# Reshaping a minibinder against a single-stranded DNA-binding protein

The target is a single-stranded DNA-binding protein from Acidobacteriota, one of a family that coats exposed DNA during replication and repair. The site is a surface of strands and adjoining loops, where aromatic and small side chains lie among lysines and arginines.

Target sequence: MNRVILIGFLGKDAEVKTTRQNAAFTVLSLATSRRWKNRDTGEYQSQTTWHRCIVWGKLGNFAAGLTKGAHVQLEGEIRTRQYQPKADSGTGQKSITEVRVTSLTKLDRSKKPAEDAA

Starting binder, a helical protein of 65 residues: PSEEEIGEAFFEAFVEQMAVPDLSPRQMFRIAERRVMRRFGVSKRELRAIILREFGRNFARYMHN

The predicted pose of the binder on its target:
């Protein structure tokens, strides 16, 4: 089983890219946060994690219209691939962890009047 | 500081609030807004204009009047 569900906000506009075979895909930069209590101080701390999310096909066309600050929920699988950072750097291959998105929903409730009271 | 820098600082402050339990998105927005106003010395009106330019309508519902 390889499945991840993420709920967060885009930190950049969606980026449309193409493979060498001219297949289009959309890249999303999704922010999520976690929080924990510091046992020594009793204070809460938080950390933001950035997820590179890859969206193919018709779902990718929908994703291409998303802009920075969009609130989304997505589901997919975690994938790791190799890449070369720069041809002239002399560095060996690097790995990158991405999410291949299989479902994507914009959580914008623009028409509902129910605002948070707090 | 550029509008891009201010917008990014706002976004980072806002996303940090996602980790706080029982905050509404409006409360998250207000906390981030206040922090950025203090950090950069910008008015609420100035910051909201920057947010609209940098993020479009994605945060607009938290700016209700």
């Amino acid at each position: 089983m390889n499945r991840v569900i993420l709920i967060g906000f885009l930190g950049k506009d969606a980026e449309v890219k193409t493979t060498r075979q001219n297949a289009a895909f959309t890249v999303l930069s999704l922010a999520t946060s976690r929080r924990w209590k510091n046992r020594d101080t009793g204070e809460y701390q938080s950390q933001t994690t950035w997820h590179r999310c890859i969206v193919w096909g018709k779902l990718g066309n929908f994703a291409a219209g998303l802009t920075k600050g969009a609130h989304v929920q997505l589901e997919g699988e975690i994938r790791t691939r190799q890449y070369q950072p720069k041809a002239d750097s002399g560095t060996g291959q690097k790995s990158i962890t991405e999410v291949r998105v299989t479902s994507l929903t914009k959580l914008d409730r623009s028409k509902k009047p129910a605002e948070d009271a707090a | 500081p550029s509008e891009e820098e201010i917008g990014e600082a706002f976004f980072e402050a806002f996303v940090e609030q996602m980790a706080v339990p029982d905050l509404s998105p409006r409360q998250m927005f207000r906390i981030a807004e206040r922090r950025v106003m203090r950090r950069f010395g910008v008015s609420k009106r100035e910051l909201r204009a920057i947010i609209l330019r940098e993020f479009g309508r994605n945060f607009a519902r938290y700016m209700h009047n």

At the outset, the binder's helix 1 lies across the strands bearing target Phe9, Ala31 and Trp50, while helices 3 and 4 meet the loop around target Lys68. All structures and binding effects here are computed predictions, with no experimental measurement behind them. Each variant swaps binder residues in the incumbent, the best design so far, and is compared with it.

## 1. Ser24→Asp and Glu54→Gln

With Ser24→Asp and Glu54→Gln, the modelled interface is about as good as before, and the incumbent stays. Binder position 24 has no stable contact in either form. Gln54 gives up glutamate's salt bridge to target Lys68, but binder Glu8 now pairs with that lysine, which may compensate.

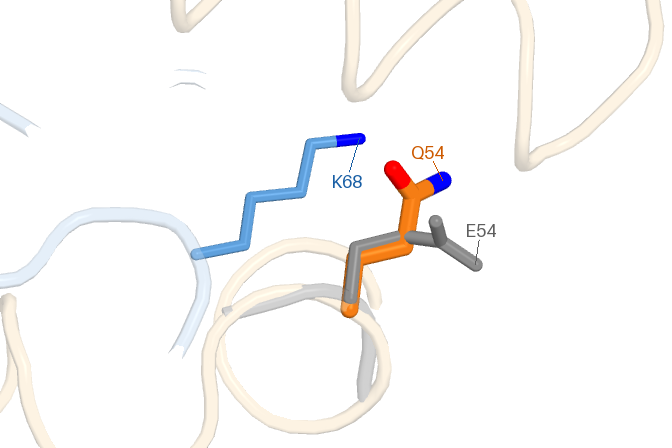
Glu54→Gln beside target Lys68, with the old side chain gray, the new one orange and target residues blue. Only one of the repeated predictions is pictured each time, with dashes for its possible hydrogen bonds; the text follows the consensus of the predictions, so the two can differ.

## 2. Met18→Arg

Met18→Arg is disfavored by the calculation. The methionine, in helix 1, rests against target Phe9 and Thr32, whereas the arginine variant cannot be placed reliably. A long, positively charged side chain probably suits this spot beside an aromatic ring poorly, since shielding a charge from water is costly.

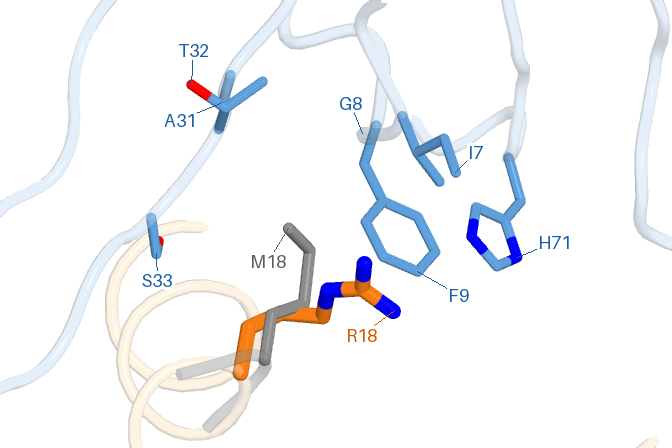
Met18→Arg among target residues including Phe9, Thr32 and Ser33.

## 3. Ala19→Trp, Pro25→Leu and Phe59→Asn

Combining Ala19→Trp, Pro25→Leu and Phe59→Asn makes the design far less likely to bind, by the model. In the incumbent, Ala19 fits against target Ser33, Arg34 and Arg35, Phe59 covers target Gly69, and Pro25 makes no lasting contact. No dependable binding arrangement emerges. Crowding by tryptophan and loss of the phenyl ring are both plausible causes.

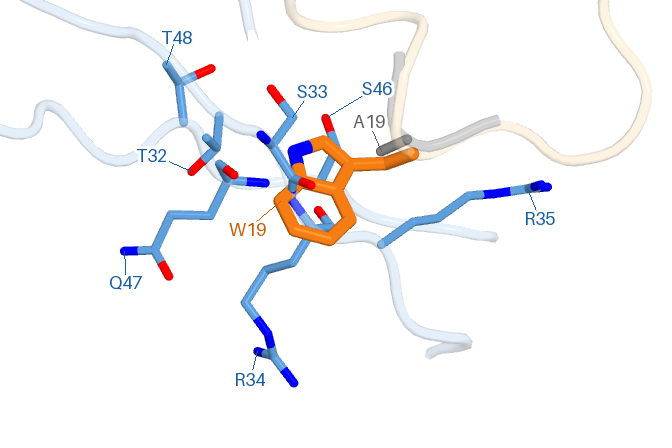
Ala19→Trp near target Ser33, Arg34 and Arg35, with the variant superimposed on the incumbent's pose.

## 4. Phe55→Trp and Asn58→Arg

The modelled interface deteriorates sharply with Phe55→Trp and Asn58→Arg. Binder Phe55 originally leans on target Lys68. Binder Asn58 hydrogen-bonds to target Thr67 and the Lys68 backbone while nestling against Gly69 and Ala70. The variant's placement is uncertain, perhaps because larger side chains disrupt this close fit.

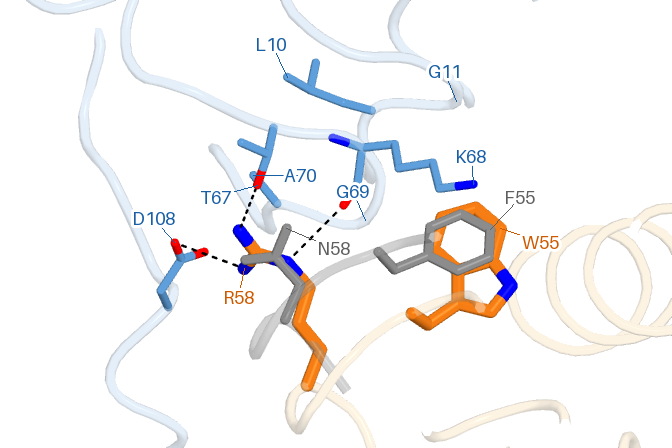
Phe55→Trp and Asn58→Arg around target Thr67, Lys68, Gly69 and Ala70.

## 5. Phe11→Tyr and Arg26→Tyr

The calculation strongly disfavors Phe11→Tyr with Arg26→Tyr. Binder Phe11 sits among target Phe9, Leu10, Gly11, Ala31 and Trp50, while binder Arg26 has no regular partner. The variant finds no convincing position. Tyrosine's hydroxyl may be hard to bury at position 11, although the second swap could also contribute.

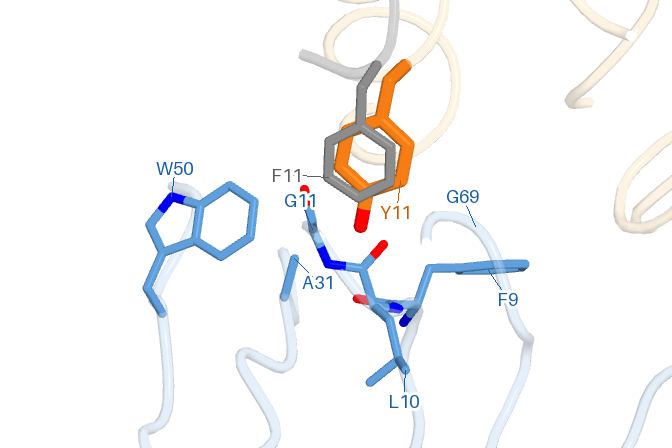
Phe11→Tyr with target Phe9, Leu10, Gly11, Ala31 and Trp50.

## 6. Ala19→Arg and Asn58→Gln

Ala19→Arg and Asn58→Gln leave the design much less likely to bind, by the model. The complex is too uncertain to show new contacts, so any explanation is inference. Arginine brings bulk and positive charge toward target Arg34 and Arg35. Glutamine keeps the amide, but its extra methylene could misalign the hydrogen bonds to target Thr67 and Lys68.

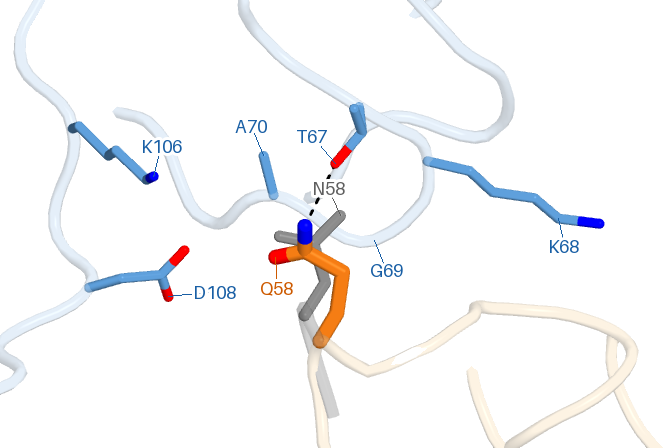
Asn58→Gln near target Thr67, Lys68, Gly69 and Ala70.

## 7. Phe55→Asp and Asn58→Thr

Phe55→Asp with Asn58→Thr is heavily disfavored by the calculation. Aspartate might seem a natural partner for target Lys68, but it removes the ring that lay against that residue. Threonine, meanwhile, lacks the amide that engaged the target loop. Either loss could explain why the binder has no well-defined placement.

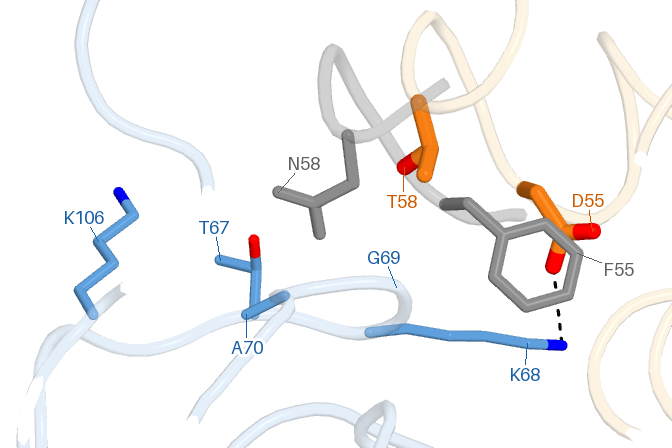
Phe55→Asp and Asn58→Thr beside target Thr67, Lys68 and Ala70.

## 8. Pro21→Asp, Arg26→Lys and Glu54→Trp

After Pro21→Asp, Arg26→Lys and Glu54→Trp, the modelled interface deteriorates greatly. The swaps remove a loop proline that touches target Arg35 and the glutamate that pairs with target Lys68; binder position 26 had no stable contact to lose. With no trustworthy structure for the complex, the effects cannot be separated.

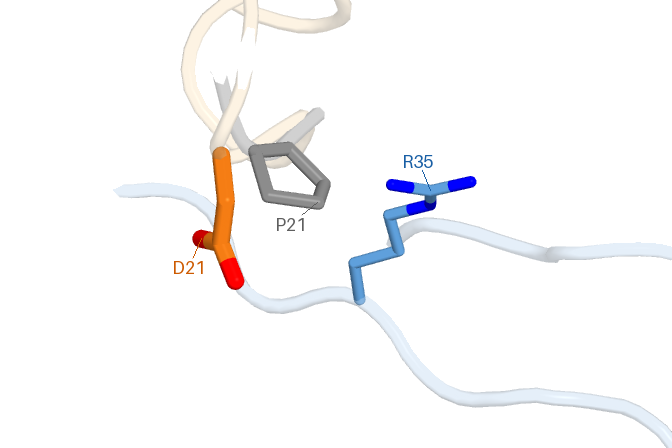
Pro21→Asp beside target Arg35, with the variant overlaid on the incumbent's pose.

## 9. Pro21→Ile, Pro25→Ser and Glu54→Met

The variant carrying Pro21→Ile, Pro25→Ser and Glu54→Met is less likely to bind, by the model. Ile21 lets go of target Arg35, Met54 lets go of target Lys68, and Ser25 only grazes target Phe9 and His71. Binder Glu8 takes over the salt bridge, as in variant 1, so the proline replacements may account for the decline.

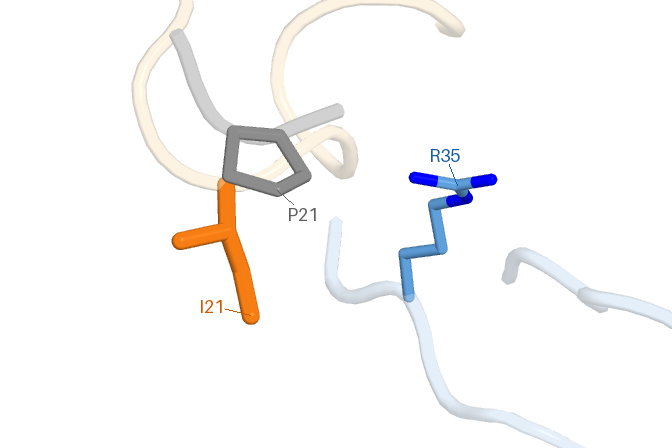
Pro21→Ile next to target Arg35.

## 10. Pro25→Leu

Pro25→Leu is favored by the calculation and gives a new incumbent. Where proline made no consistent contact, leucine reaches from helix 2 to target His71, probably adding useful packing against the ring. This also suggests that the trouble in variant 3 came from binder position 19, 59 or both.

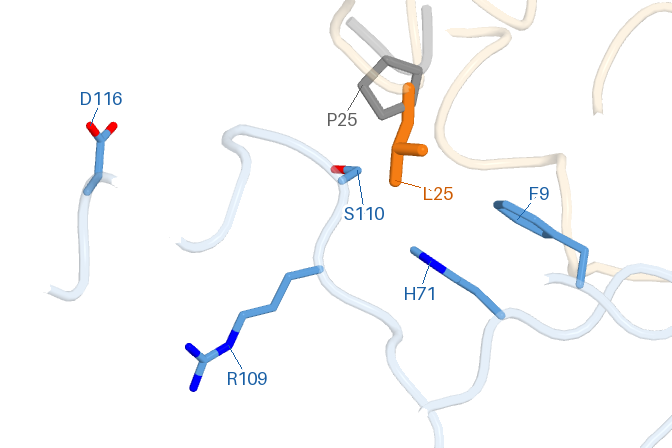
Pro25→Leu with target Phe9, His71 and Arg109.

## 11. Phe14→Met and Asn58→Asp

With Phe14→Met and Asn58→Asp, the modelled interface deteriorates markedly. Met14 still meets target Phe9, now joined by binder Met28 and Phe59. Asp58 gains a salt bridge to target Lys106 and a hydrogen bond to the target Ala70 backbone, but loses the bonds to target Thr67 and Lys68. The new interactions may be poor substitutes, though neither swap is tested alone.

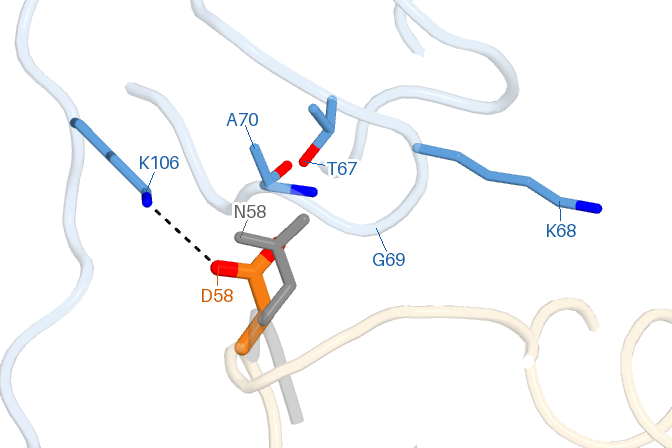
Asn58→Asp among target Thr67, Lys68, Ala70 and Lys106.

## 12. Met18→Gln and Asp22→Gly

Met18→Gln and Asp22→Gly make the design more likely to bind, by the model, and both are kept. Gln18 retains contact with target Phe9 and trades packing against target Thr32 and Ser33 for a hydrogen bond to the Ala31 backbone. Binder Glu8 also pairs with target Lys68. A neutral amide apparently fits where arginine did not, though Gly22, with no lasting contact, could help by altering the binder's loop.

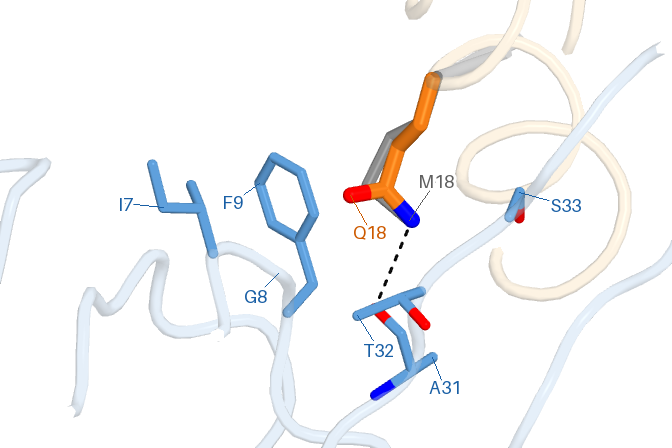
Met18→Gln near target Phe9, Ala31, Thr32 and Ser33.

## 13. Glu16→Tyr, Asn58→Met and Arg61→Gly

The calculation strongly disfavors Glu16→Tyr, Asn58→Met and Arg61→Gly together. In the incumbent, Glu16 merely brushes the target strands, and Arg61 hydrogen-bonds to the backbone of target Asp108 and Arg109. The variant has no reliable placement. Methionine cannot reproduce asparagine's bonds to the target loop, and glycine may also loosen helix 4.

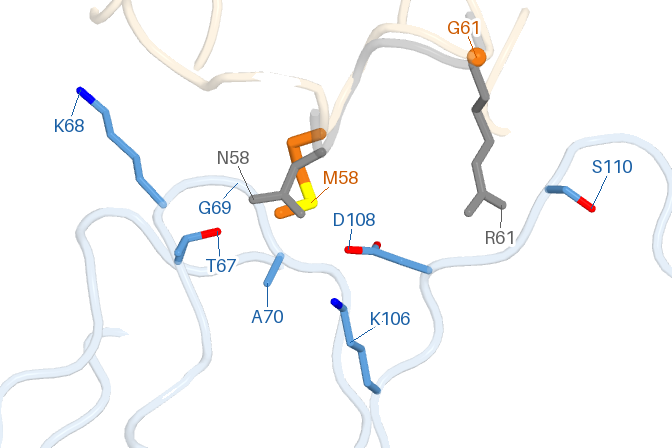
Asn58→Met and Arg61→Gly with target Thr67, Lys68 and Asp108.

## 14. Val15→Leu and Ala19→Leu

Val15→Leu plus Ala19→Leu is far less likely to bind, by the model. Binder Val15 lies against target Phe9 and Ala31, with a backbone hydrogen bond to target Ser33, and binder Ala19 follows a turn later. Larger side chains could push helix 1 off the strands, which would account for the variant's ill-defined position.

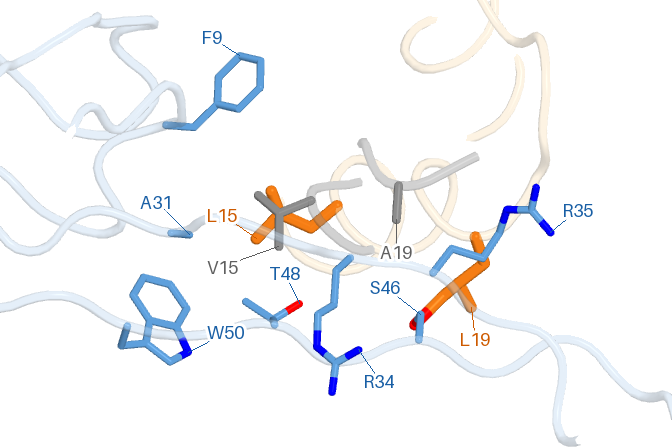
Val15→Leu and Ala19→Leu facing target Phe9, Ala31, Arg34 and Arg35.

## 15. Gln18→Pro and Ala19→Glu

The modelled interface deteriorates severely with Gln18→Pro and Ala19→Glu. The binder shifts: Pro18 meets target Tyr44 instead of Phe9 and Ala31, and Glu19 touches only target Arg35. Binder Glu16 gains a backbone hydrogen bond to target Ser46, but binder Leu25 and Glu8 lose their partners. Proline may distort helix 1, and glutamate may be too large for alanine's place.

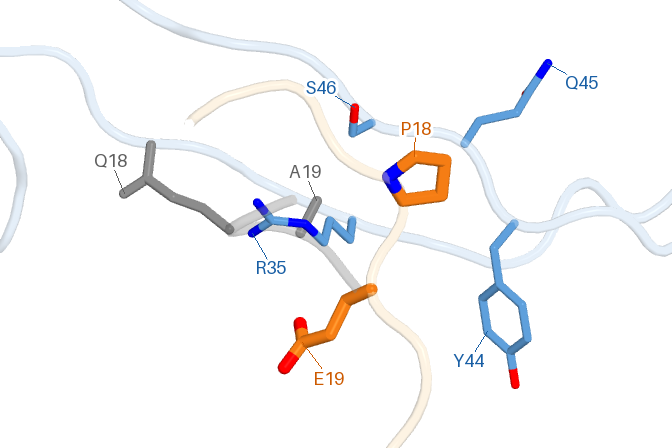
Gln18→Pro and Ala19→Glu near target Arg35 and Tyr44, with the old binder superimposed on the new pose.

## 16. Glu12→Met and Arg61→Pro

Glu12→Met with Arg61→Pro is favored by the calculation and becomes the incumbent. Met12 settles against target Thr48 and Trp50, where glutamate had no firm contact. Pro61 forfeits the hydrogen bonds to target Asp108 and Arg109, and binder Glu8 loses its salt bridge. The added nonpolar packing plausibly outweighs these losses, although the swaps are not separated.

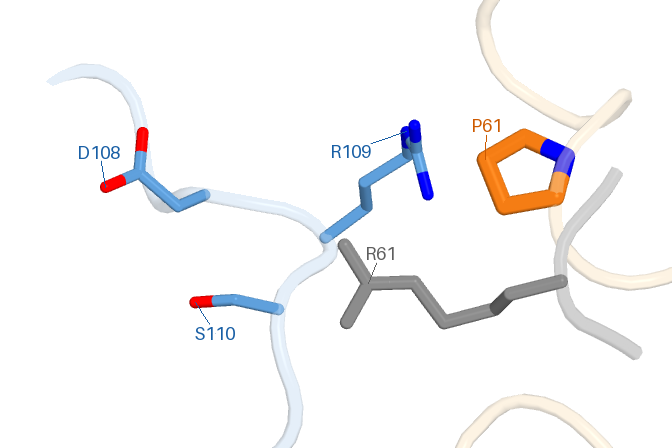
Arg61→Pro beside target Asp108, Arg109 and Ser110.

## 17. Met37→Arg

Met37→Arg leaves the design about as likely to bind, by the model, and is not adopted. Neither side chain engages the target from this part of helix 2, which probably explains why adding a charge matters so little.

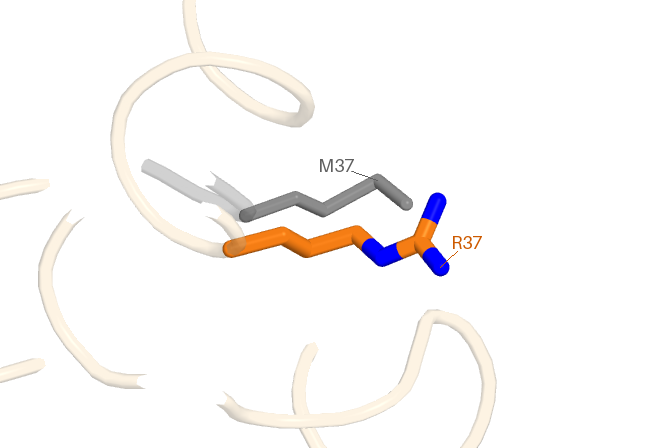
Met37→Arg, with no target residue near enough to draw.

## 18. Val15→Ala and Leu25→Glu

Val15→Ala and Leu25→Glu are strongly disfavored by the calculation. Ala15 keeps the backbone hydrogen bond to target Ser33 but no longer reaches target Phe9 or Ala31. Glu25 replaces leucine's packing with a hydrogen bond to target His71 and a salt bridge to target Arg109. Binder Glu16 and Met28 gain contacts with target Ser46 and Phe9, respectively. Together these gains seem unable to repay the lost nonpolar packing.

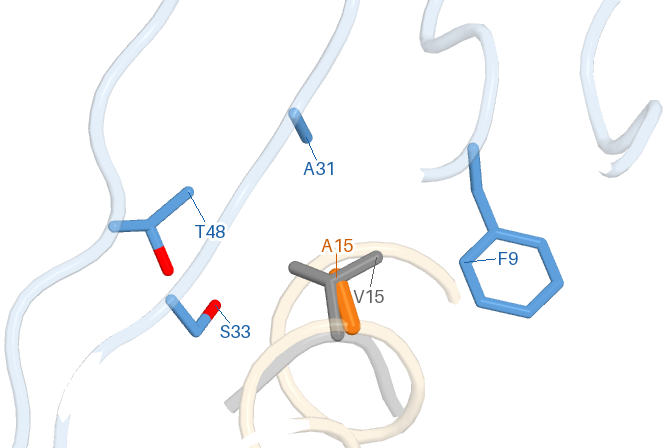
Val15→Ala with target Phe9, Ala31, Ser33 and Thr48.

## 19. Glu3→Asp, Phe14→Met and Gln17→Phe

With Glu3→Asp, Phe14→Met and Gln17→Phe, the modelled interface improves, and all are retained. Binder positions 3 and 17 still lack stable contacts, and Met14 touches target Phe9 as phenylalanine did, so direct contacts do not explain the gain. Nearby, binder Val15 picks up target Thr32, binder Glu16 meets target Ser46, and binder Gln18 moves its hydrogen bond to the target Ile7 backbone, while binder Met12 leaves target Trp50. The tolerance of Met14 here points to Asp58 as the likelier problem in variant 11.

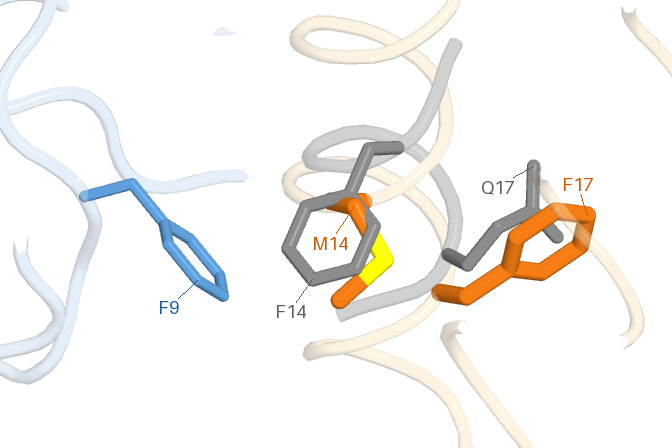
Phe14→Met and Gln17→Phe with target Phe9.

## The final design and what the target wants

Variant 19 is the best overall and is far more likely to bind than the starting design, by the model. It carries Glu3→Asp, Glu12→Met, Phe14→Met, Gln17→Phe, Met18→Gln, Asp22→Gly, Pro25→Leu and Arg61→Pro.

Final sequence: PSDEEIGEAFFMAMVEFQAVPGLSLRQMFRIAERRVMRRFGVSKRELRAIILREFGRNFAPYMHN

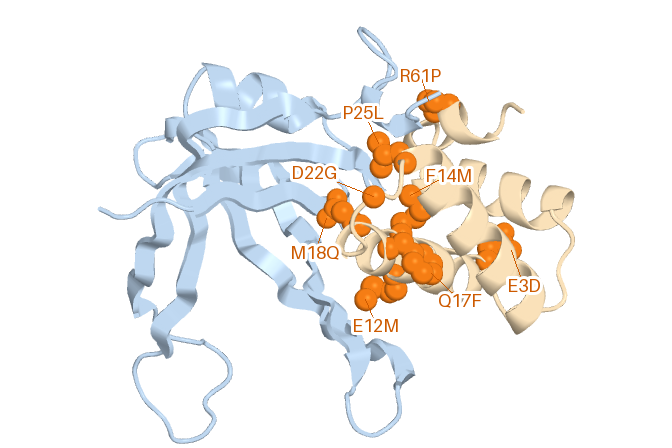
The final complex, with the target pale blue, the binder pale orange and side chains that differ from the start as orange spheres.

The predictions favor a closely fitted nonpolar face over target Phe9, Ala31 and Trp50, built from binder Phe11, Met14 and Val15, with support from Met28 and Phe59. They favor extending that face with leucine at binder position 25, against target His71, and probably methionine at 12, against target Thr48. Binder position 18 suits a neutral side chain that can both pack and hydrogen-bond, while 19 appears to need the small size of alanine.

At the target loop, the predictions favor binder Asn58, hydrogen-bonded to target Thr67 and the Lys68 backbone and flanked by binder Phe55 and Phe59. The salt bridge from binder Glu54 appears replaceable. Every variant altering binder position 11, 15, 19, 55, 58 or 59 is strongly disfavored, although each includes other swaps. The calculations thus argue against enlarging the side chains that face the strands most closely, placing arginine at 18, or trading fitted packing and hydrogen bonds for salt bridges simply because the target offers positive charges.